# Substitutions in a helical minibinder against a bacterial SPOR domain-containing protein

Target, a bacterial SPOR domain-containing protein: MPDAVKSRYVIQLERPGERVDMEFVRALLGGTGVELDAEYGPVPVNPGLGRFVVRGFASPEARALAERIPGIKFFADARQQPVD

Starting design, a 94-residue minibinder: MSEKIEKIAKKIKELIVEIVRIYEETEDEEEADKKAEKIKKKIVKSVPKGEAMEIMIELGELFDEDPEYSDNYIAISILYGFAFTFREIAEANQ

Predicted complex (target, then binder):
């Protein structure tokens, strides 16, 4: 079984009108291969817009699948990112 | 909404902007990290335990309202790192 290279991310969920708890996040990202950090539930960063963050680990394939879900964005859990 | 929370959140936003500028202006990663760490410590000290999550939410709103930073990947990444730190501060006495 190959061990895919997984990177650590902060994952933004923007789901207006939804109750965003950890059960919701697991259901939403289930099947993508993202490995969620269950110790932290979703942290509200703008709950008026339905925006929450979680931590997780993802291979490039898992990230690509997850990013197809509406309202999902990935941010590197690193201090700086190259500019496009 | 509390004026105290708004004042602290605005102060923290300015400190985060300072961190963003450090990473934009400092090519030496180790030097940038040292400078940023001093400011990160100031941010943590500014956060009263009982209001940490309210401040986090206000801070997120302030960044969304500022077109200069609302799409800035570096600023958002730093902000979101603090979301987990603020959650820890709130829970340390709960």

The site centred on target strands bearing the hydrophobic side chains V10, V43, V45, V53 and F75, with loop residues such as Y40 and R79 around them. In the starting design, binder helix 4 lay across these strands, presenting Y73, I76, Y80 and F84. Binder helix 3 ran along target P44, N46, P47 and R51, while E29 and D33 of helix 2 formed salt bridges with target R79.

All structures and effects on binding described here were computed, not measured, and reflect how a structure prediction model judged the interface. Each mutant was built on the current lead, initially the starting design, and compared with it.

## G60Y

Binder G60, in helix 3, only grazed target V45 and N46. Replacing it with tyrosine was predicted to diminish binding severely, and the substitution was dropped. The mutant could not be placed on the target with confidence. A glycine this close to the partner may mark a spot where the backbones approach too tightly to admit a ring.

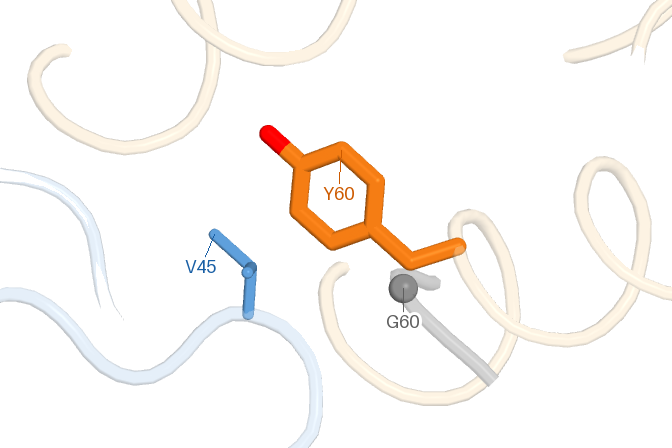
G60Y is shown near target V45, with the old residue in gray, the new side chain in orange and the target in blue. Each close-up shows one of several predicted models, with close polar atoms joined by dashes; the text follows the consensus of the predictions, so the two can differ.

## Y23F, I74V and Y80V

Binder Y23 in helix 1 brushed target R79, and I74 in helix 4 had no regular partner. Binder Y80 lay against target V10, Q12, V45, V53 and F75, and hydrogen-bonded to Q12. The triple mutant was predicted to bind more weakly and was set aside.

F23 rested against R79 and V74 stayed out of contact. V80 kept target V10, V53 and F75 but no longer reached Q12 or V45, and binder E88 lost its packing with target Y40. Shrinking the central tyrosine was the likeliest cause, since valine has neither its reach nor its hydroxyl, though that substitution was not tested alone.

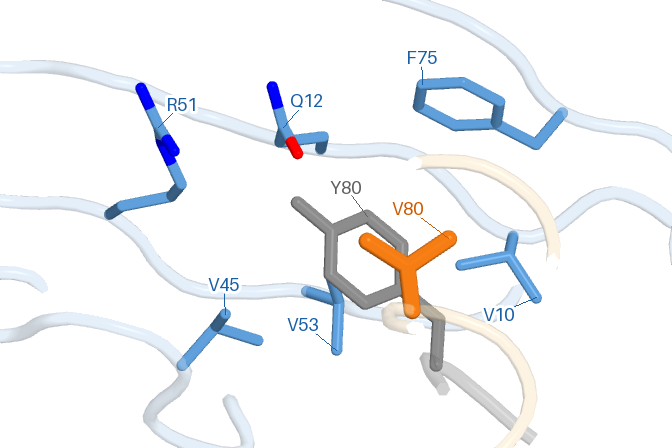
Y80V is shown among target V10, Q12, V45, V53 and F75.

## E61W

Binder E61, in helix 3, made glancing contact with target V45 and N46. With tryptophan there, predicted binding was essentially unchanged, so glutamate stayed. The indole settled against N46. This position evidently had room for bulk, but covering a polar side chain may have offered little reward.

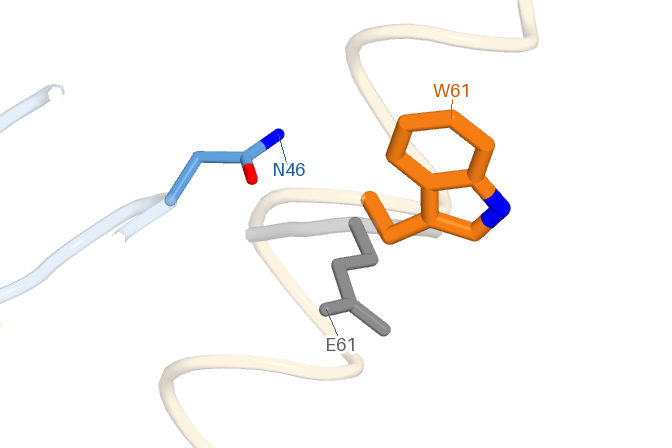
E61W is shown beside target N46.

## E91I

Near the end of helix 4, binder E91 had no lasting contact with the target. The isoleucine mutant was predicted to bind more tightly and became the current lead.

I91 lay against target Y40. Binder M56 also gained contact with target V45, and binder Y73 with target A76, while binder R87 lost its hydrogen bond to the backbone of target P42. A branched hydrocarbon suits a tyrosine ring better than a carboxylate does, so the substitution probably extended the hydrophobic interface.

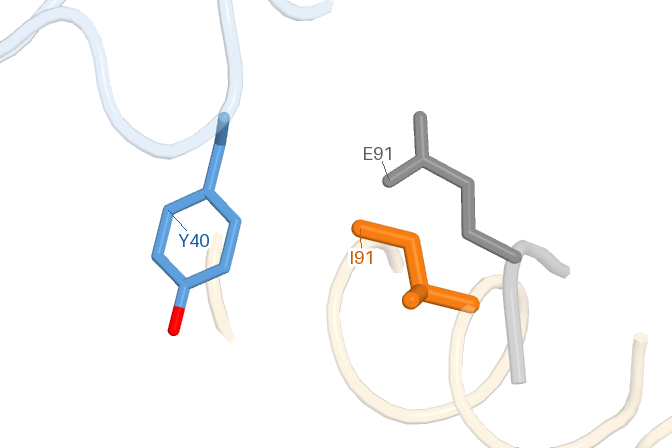
E91I is shown beside target Y40.

## I57Y, Y73I and A83L

Binder I57 rested on target P47. Binder Y73 contacted target F75 and A76 and hydrogen-bonded to the A76 backbone, while binder A83 sat lightly against target V43, V45 and V53. Together, these substitutions were expected to hurt binding badly, and none was kept.

No reliable complex emerged. Isoleucine could not have supplied the tyrosine's side-chain hydrogen bond, and the larger residues at 57 and 83 might have crowded the target, but the blame could not be assigned to any one of them.

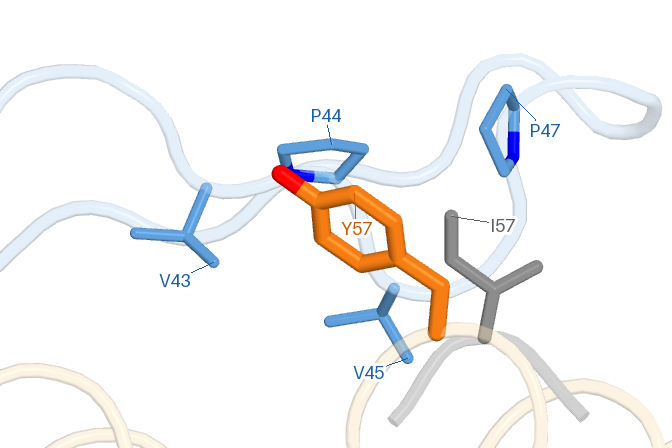
I57Y is shown near target V43, P44, V45 and P47.

## M53A, I57D and D64E

Along helix 3, binder M53 touched target P44 and I57 touched target P47. Binder D64 hydrogen-bonded to target N46 and formed a salt bridge with R51. Weaker binding was predicted for this combination, leaving the current lead in place.

Neither A53 nor D57 held a contact, and E64 kept the salt bridge but not the hydrogen bond. Binder M56 and R87 also lost their packing with target V45 and Y40, respectively. A charged aspartate is a poor partner for a proline ring, although the cost may have been shared among several losses.

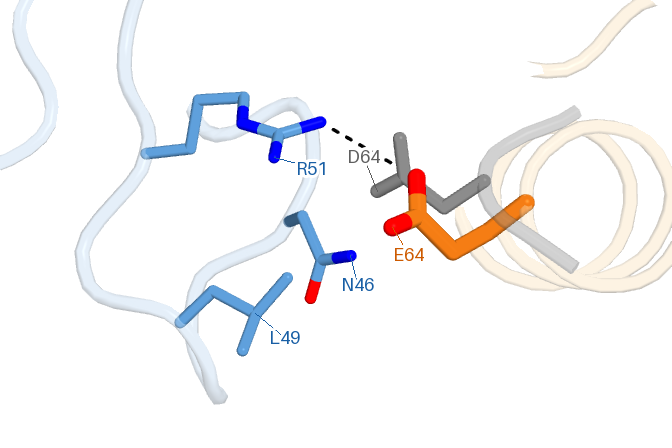
D64E is shown with target N46, L49 and R51.

## Y73W, F84E and E88A

These substitutions spanned helix 4. Binder Y73 held target F75 and A76, binder F84 nestled among target V10, V43, V53, V54 and R55, and binder E88 lay against target Y40 and hydrogen-bonded to it. The mutant was predicted to bind far more weakly and was discarded.

Its position on the target was uncertain. Putting a carboxylate into a valine-rich patch seemed the most damaging step, because burying a charge is costly, but the other two substitutions could have contributed.

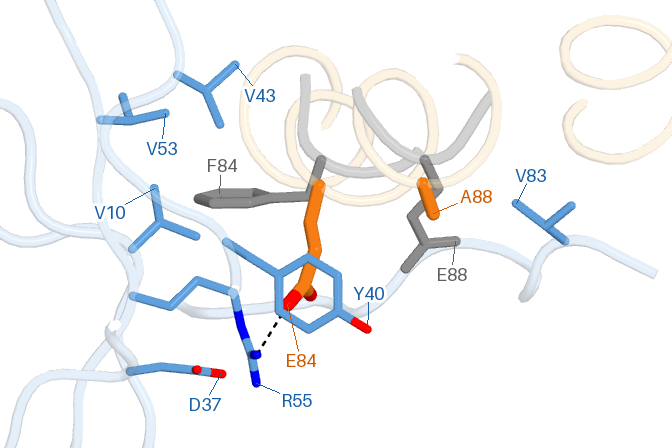
F84E and E88A are shown with target V10, Y40, V43, V53 and R55.

## M53A, N72K and I76H

Binder M53 touched target P44, the binder's loop residue N72 had no consistent partner, and binder I76 leaned on target F75. The three substitutions were expected neither to help nor to hurt appreciably, and the current lead was retained.

A53 and K72 made no stable contacts, while H76 still met F75. Binder T85 gained a hydrogen bond to the backbone of target Q81, and binder Y73 lost its packing with target A76. Unless opposing effects cancelled, the methionine's contact with P44 was dispensable and histidine was an adequate neighbour for F75.

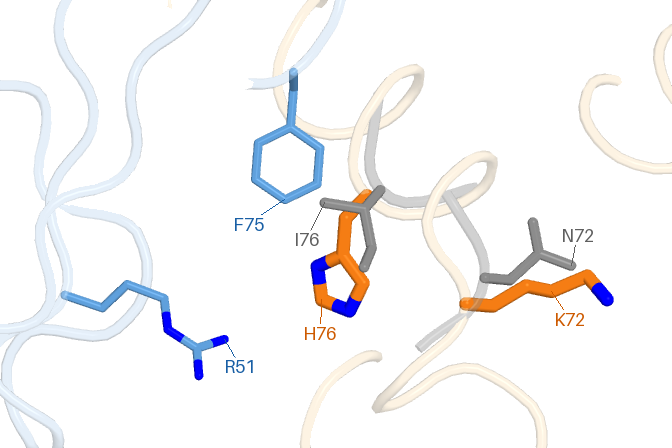
I76H and N72K are shown with target R51 and F75.

## M1P, M53A and T85I

Neither binder M1, at the N-terminus, nor T85, in helix 4, engaged the target consistently, whereas binder M53 touched target P44. This set was predicted to boost binding, and all three substitutions were carried forward.

P1 and A53 had no regular target contacts, and I85 just reached target Q80. Those contacts did little to explain the gain. Isoleucine may have offered the nearby target loop a better nonpolar surface, but no single substitution could be credited.

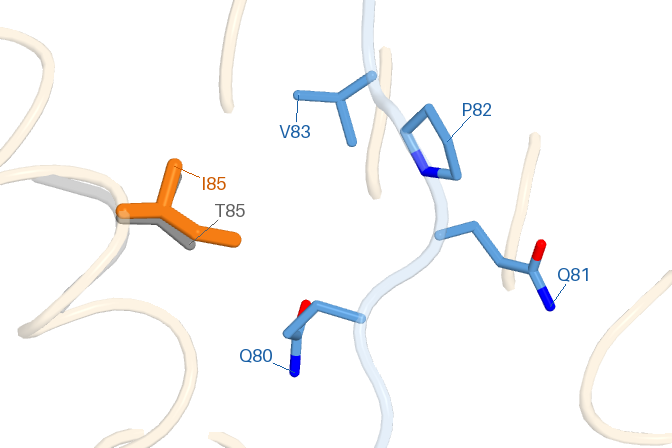
T85I is shown beside target Q80, Q81, P82 and V83.

## D64W

In the current lead, binder D64 formed a salt bridge with target R51. Tryptophan in its place was expected to hurt binding and was not adopted.

W64 lay against target N46 and hydrogen-bonded to the V45 backbone, but the salt bridge was gone, as was the contact between binder M56 and target V45. The new interactions apparently did not make up for these losses, suggesting that a compact acidic residue suited the spot beside R51.

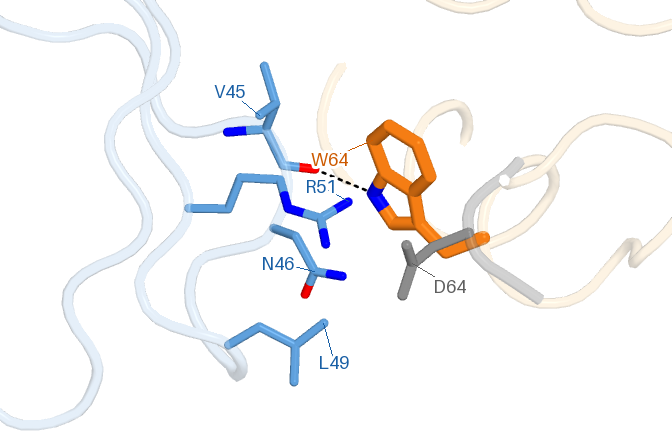
D64W is shown with target V45, N46, L49 and R51.

## F82W

Binder F82, in helix 4, made no persistent contact with the target. Tighter binding was predicted with tryptophan, and this mutant took over as the current lead.

W82 both lay against target Q80 and hydrogen-bonded to it. Binder E37 and V44, in helix 2, also gained contact with target P82. The indole offers a broader face than phenylalanine and adds an NH donor, which plausibly helped hold this target loop against the binder.

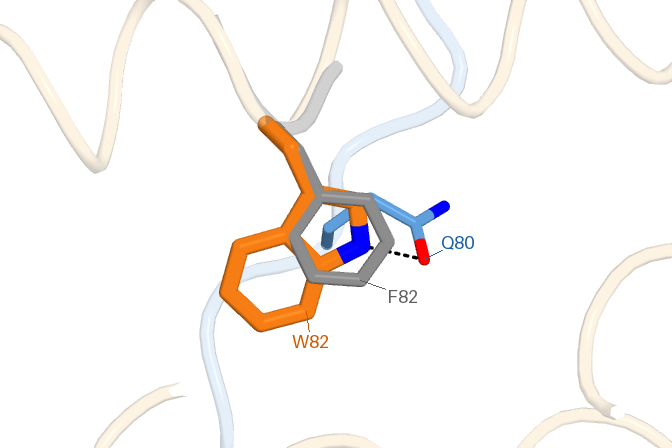
F82W is shown beside target Q80.

## M56L

Binder M56, in helix 3, rested against target V45. Leucine made no clear difference to predicted binding, so methionine remained. L56 only skimmed target V43, P44 and V45. Both side chains are hydrophobic and similar in size, and the exact fit here seemed to matter little.

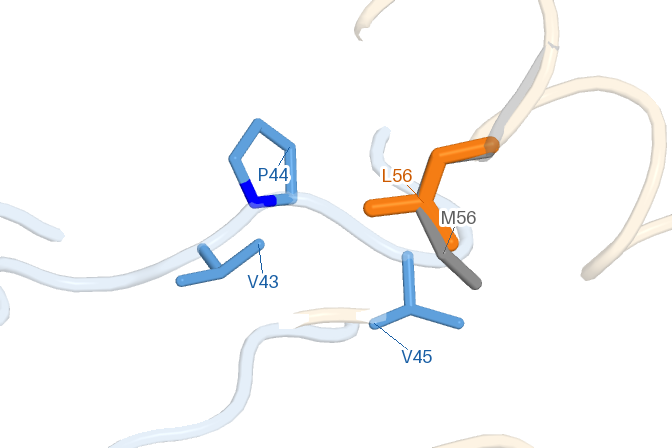
M56L is shown near target V43, P44 and V45.

## S77L

Binder S77, in helix 4, sat against target A76. The leucine mutant was predicted to bind much more weakly and was abandoned. It yielded no trustworthy binding arrangement. Serine probably fitted a narrow gap where the target's backbone passed the helix, and leucine's bulk may have forced the two apart.

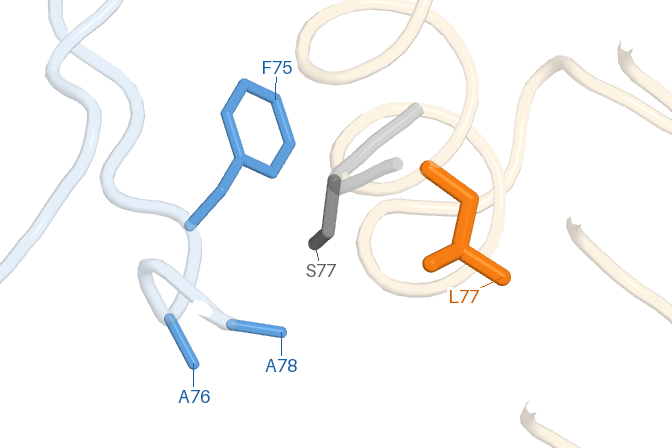
S77L is shown with target F75, A76 and A78.

## W82V

Binder W82 lay against target Q80 and hydrogen-bonded to it. Changing it to valine was expected to hurt binding greatly, so tryptophan stayed.

V82 scarcely reached Q80. Binder E37 and K40 lost contact with target P82, and E37 also lost a hydrogen bond to the backbone of target V83. With phenylalanine and valine both predicted to be inferior, tryptophan's size and donor group appeared to support a whole group of contacts along this loop.

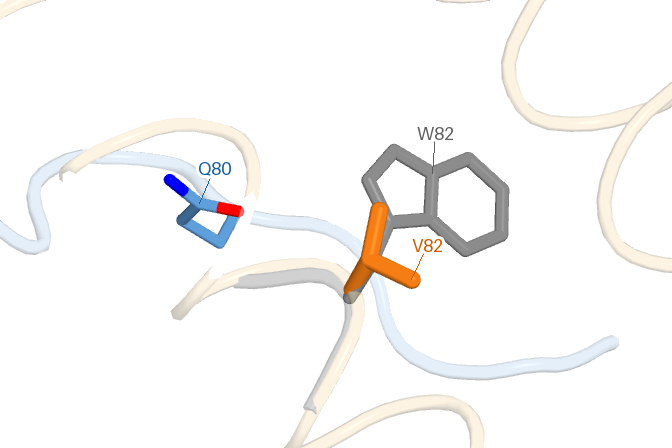
W82V is shown beside target Q80.

## E37Y

Binder E37, in helix 2, contacted target P82 and V83 and hydrogen-bonded to the V83 backbone. Predicted binding stayed about level with tyrosine, which was not carried forward.

Y37 only brushed V83, and binder D64 lost a hydrogen bond to target N46. The contacts did not explain why so little changed, though the interactions of E37 may simply have been worth little.

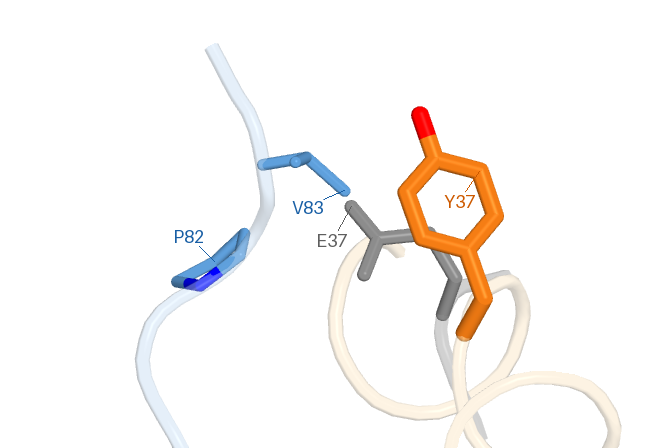
E37Y is shown with target P82 and V83.

## I57L

Binder I57 rested on target P47. The leucine mutant was predicted to bind about as tightly, and isoleucine was kept. L57 reached target P44 and V45 as well as P47. Either aliphatic residue seemed able to cover this proline-rich stretch, and the wider contact brought no evident advantage.

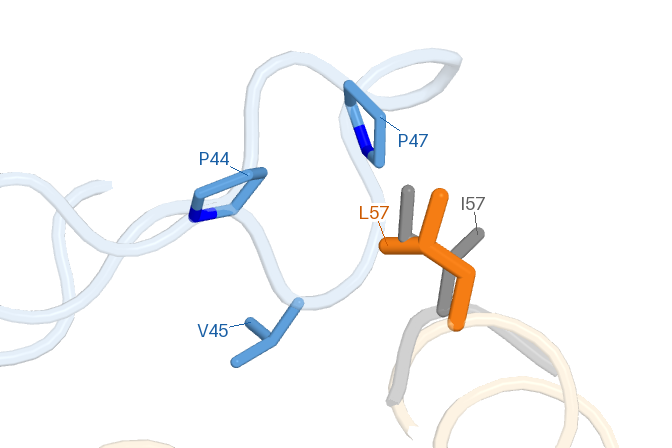
I57L is shown with target P44, V45 and P47.

## E88K

Binder E88 lay against target Y40 and hydrogen-bonded to it. Reversing its charge was expected to help binding, and the lysine mutant became the current lead.

K88 kept the packing with Y40 but lost the hydrogen bond, so the contacts alone did not account for the gain. Lysine's long aliphatic stem can lie along a ring, and a positive charge may have suited a target segment carrying D37 and E39, although no salt bridge was seen.

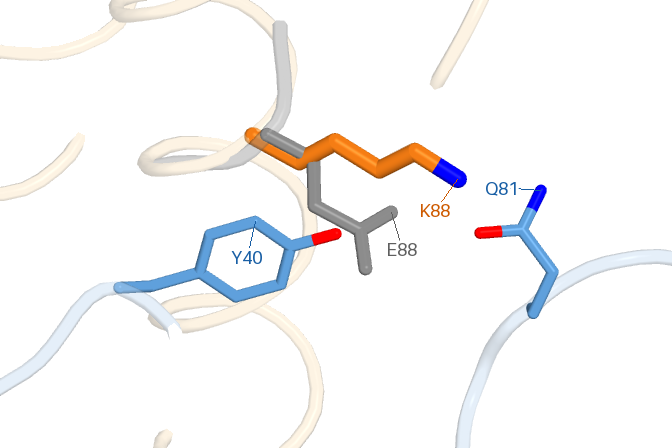
E88K is shown with target Y40 and Q81.

## F84Q

Binder F84 sat among target V10, V43, V53, V54 and R55. Glutamine there was predicted to diminish binding sharply and was rejected. No dependable complex was obtained. This substitution isolated a position earlier changed only in combination, and even an uncharged polar residue seemed unable to replace the ring in this largely hydrophobic patch.

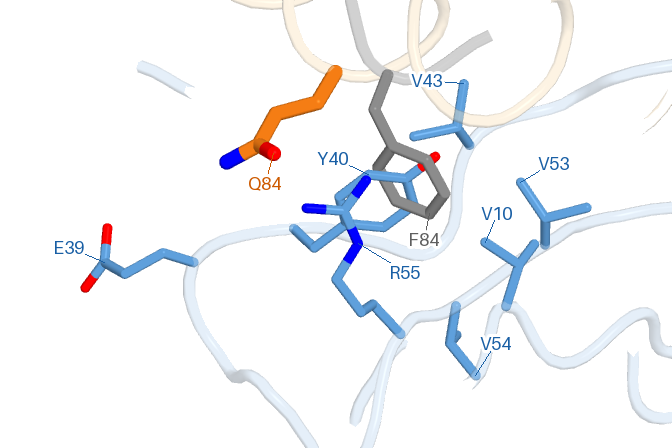
F84Q is shown among target V10, V43, V53, V54 and R55.

## The final design

The best design overall was the lead that emerged from E88K, carrying M1P, M53A, F82W, T85I, E88K and E91I. It was predicted to bind far more tightly than the starting design, with a confidently modelled interface.

Final sequence: PSEKIEKIAKKIKELIVEIVRIYEETEDEEEADKKAEKIKKKIVKSVPKGEAAEIMIELGELFDEDPEYSDNYIAISILYGWAFIFRKIAIANQ

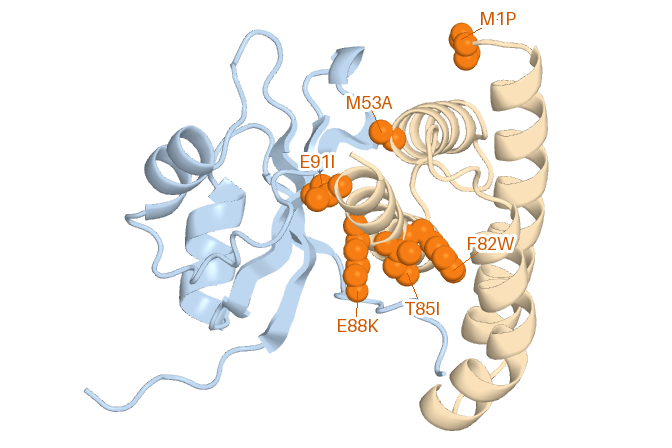
The final complex is shown with the target in pale blue, the binder in pale orange and the side chains that differ from the start as orange spheres.

## What this target wants from a binder

The predictions favored an aromatic centre on helix 4, with binder F84 against target V10, V43 and V53, and probably binder Y80, which combined hydrophobic packing with a hydrogen bond to target Q12. Binder Y73 and I76 covered target F75, though neither was tested alone.

Around that centre, they favored tryptophan at binder 82 to engage target Q80, and isoleucine at 91 and lysine at 88 beside target Y40. On helix 3, they supported aspartate at 64 opposite target R51 and accepted methionine or leucine at 56 and isoleucine or leucine at 57.

They argued against bulky replacements for the small binder residues G60 and S77, a polar side chain at 84, a small one at 82, and trading the acid at 64 for tryptophan. Extra contact alone, as at 57 and 61, did not ensure tighter predicted binding.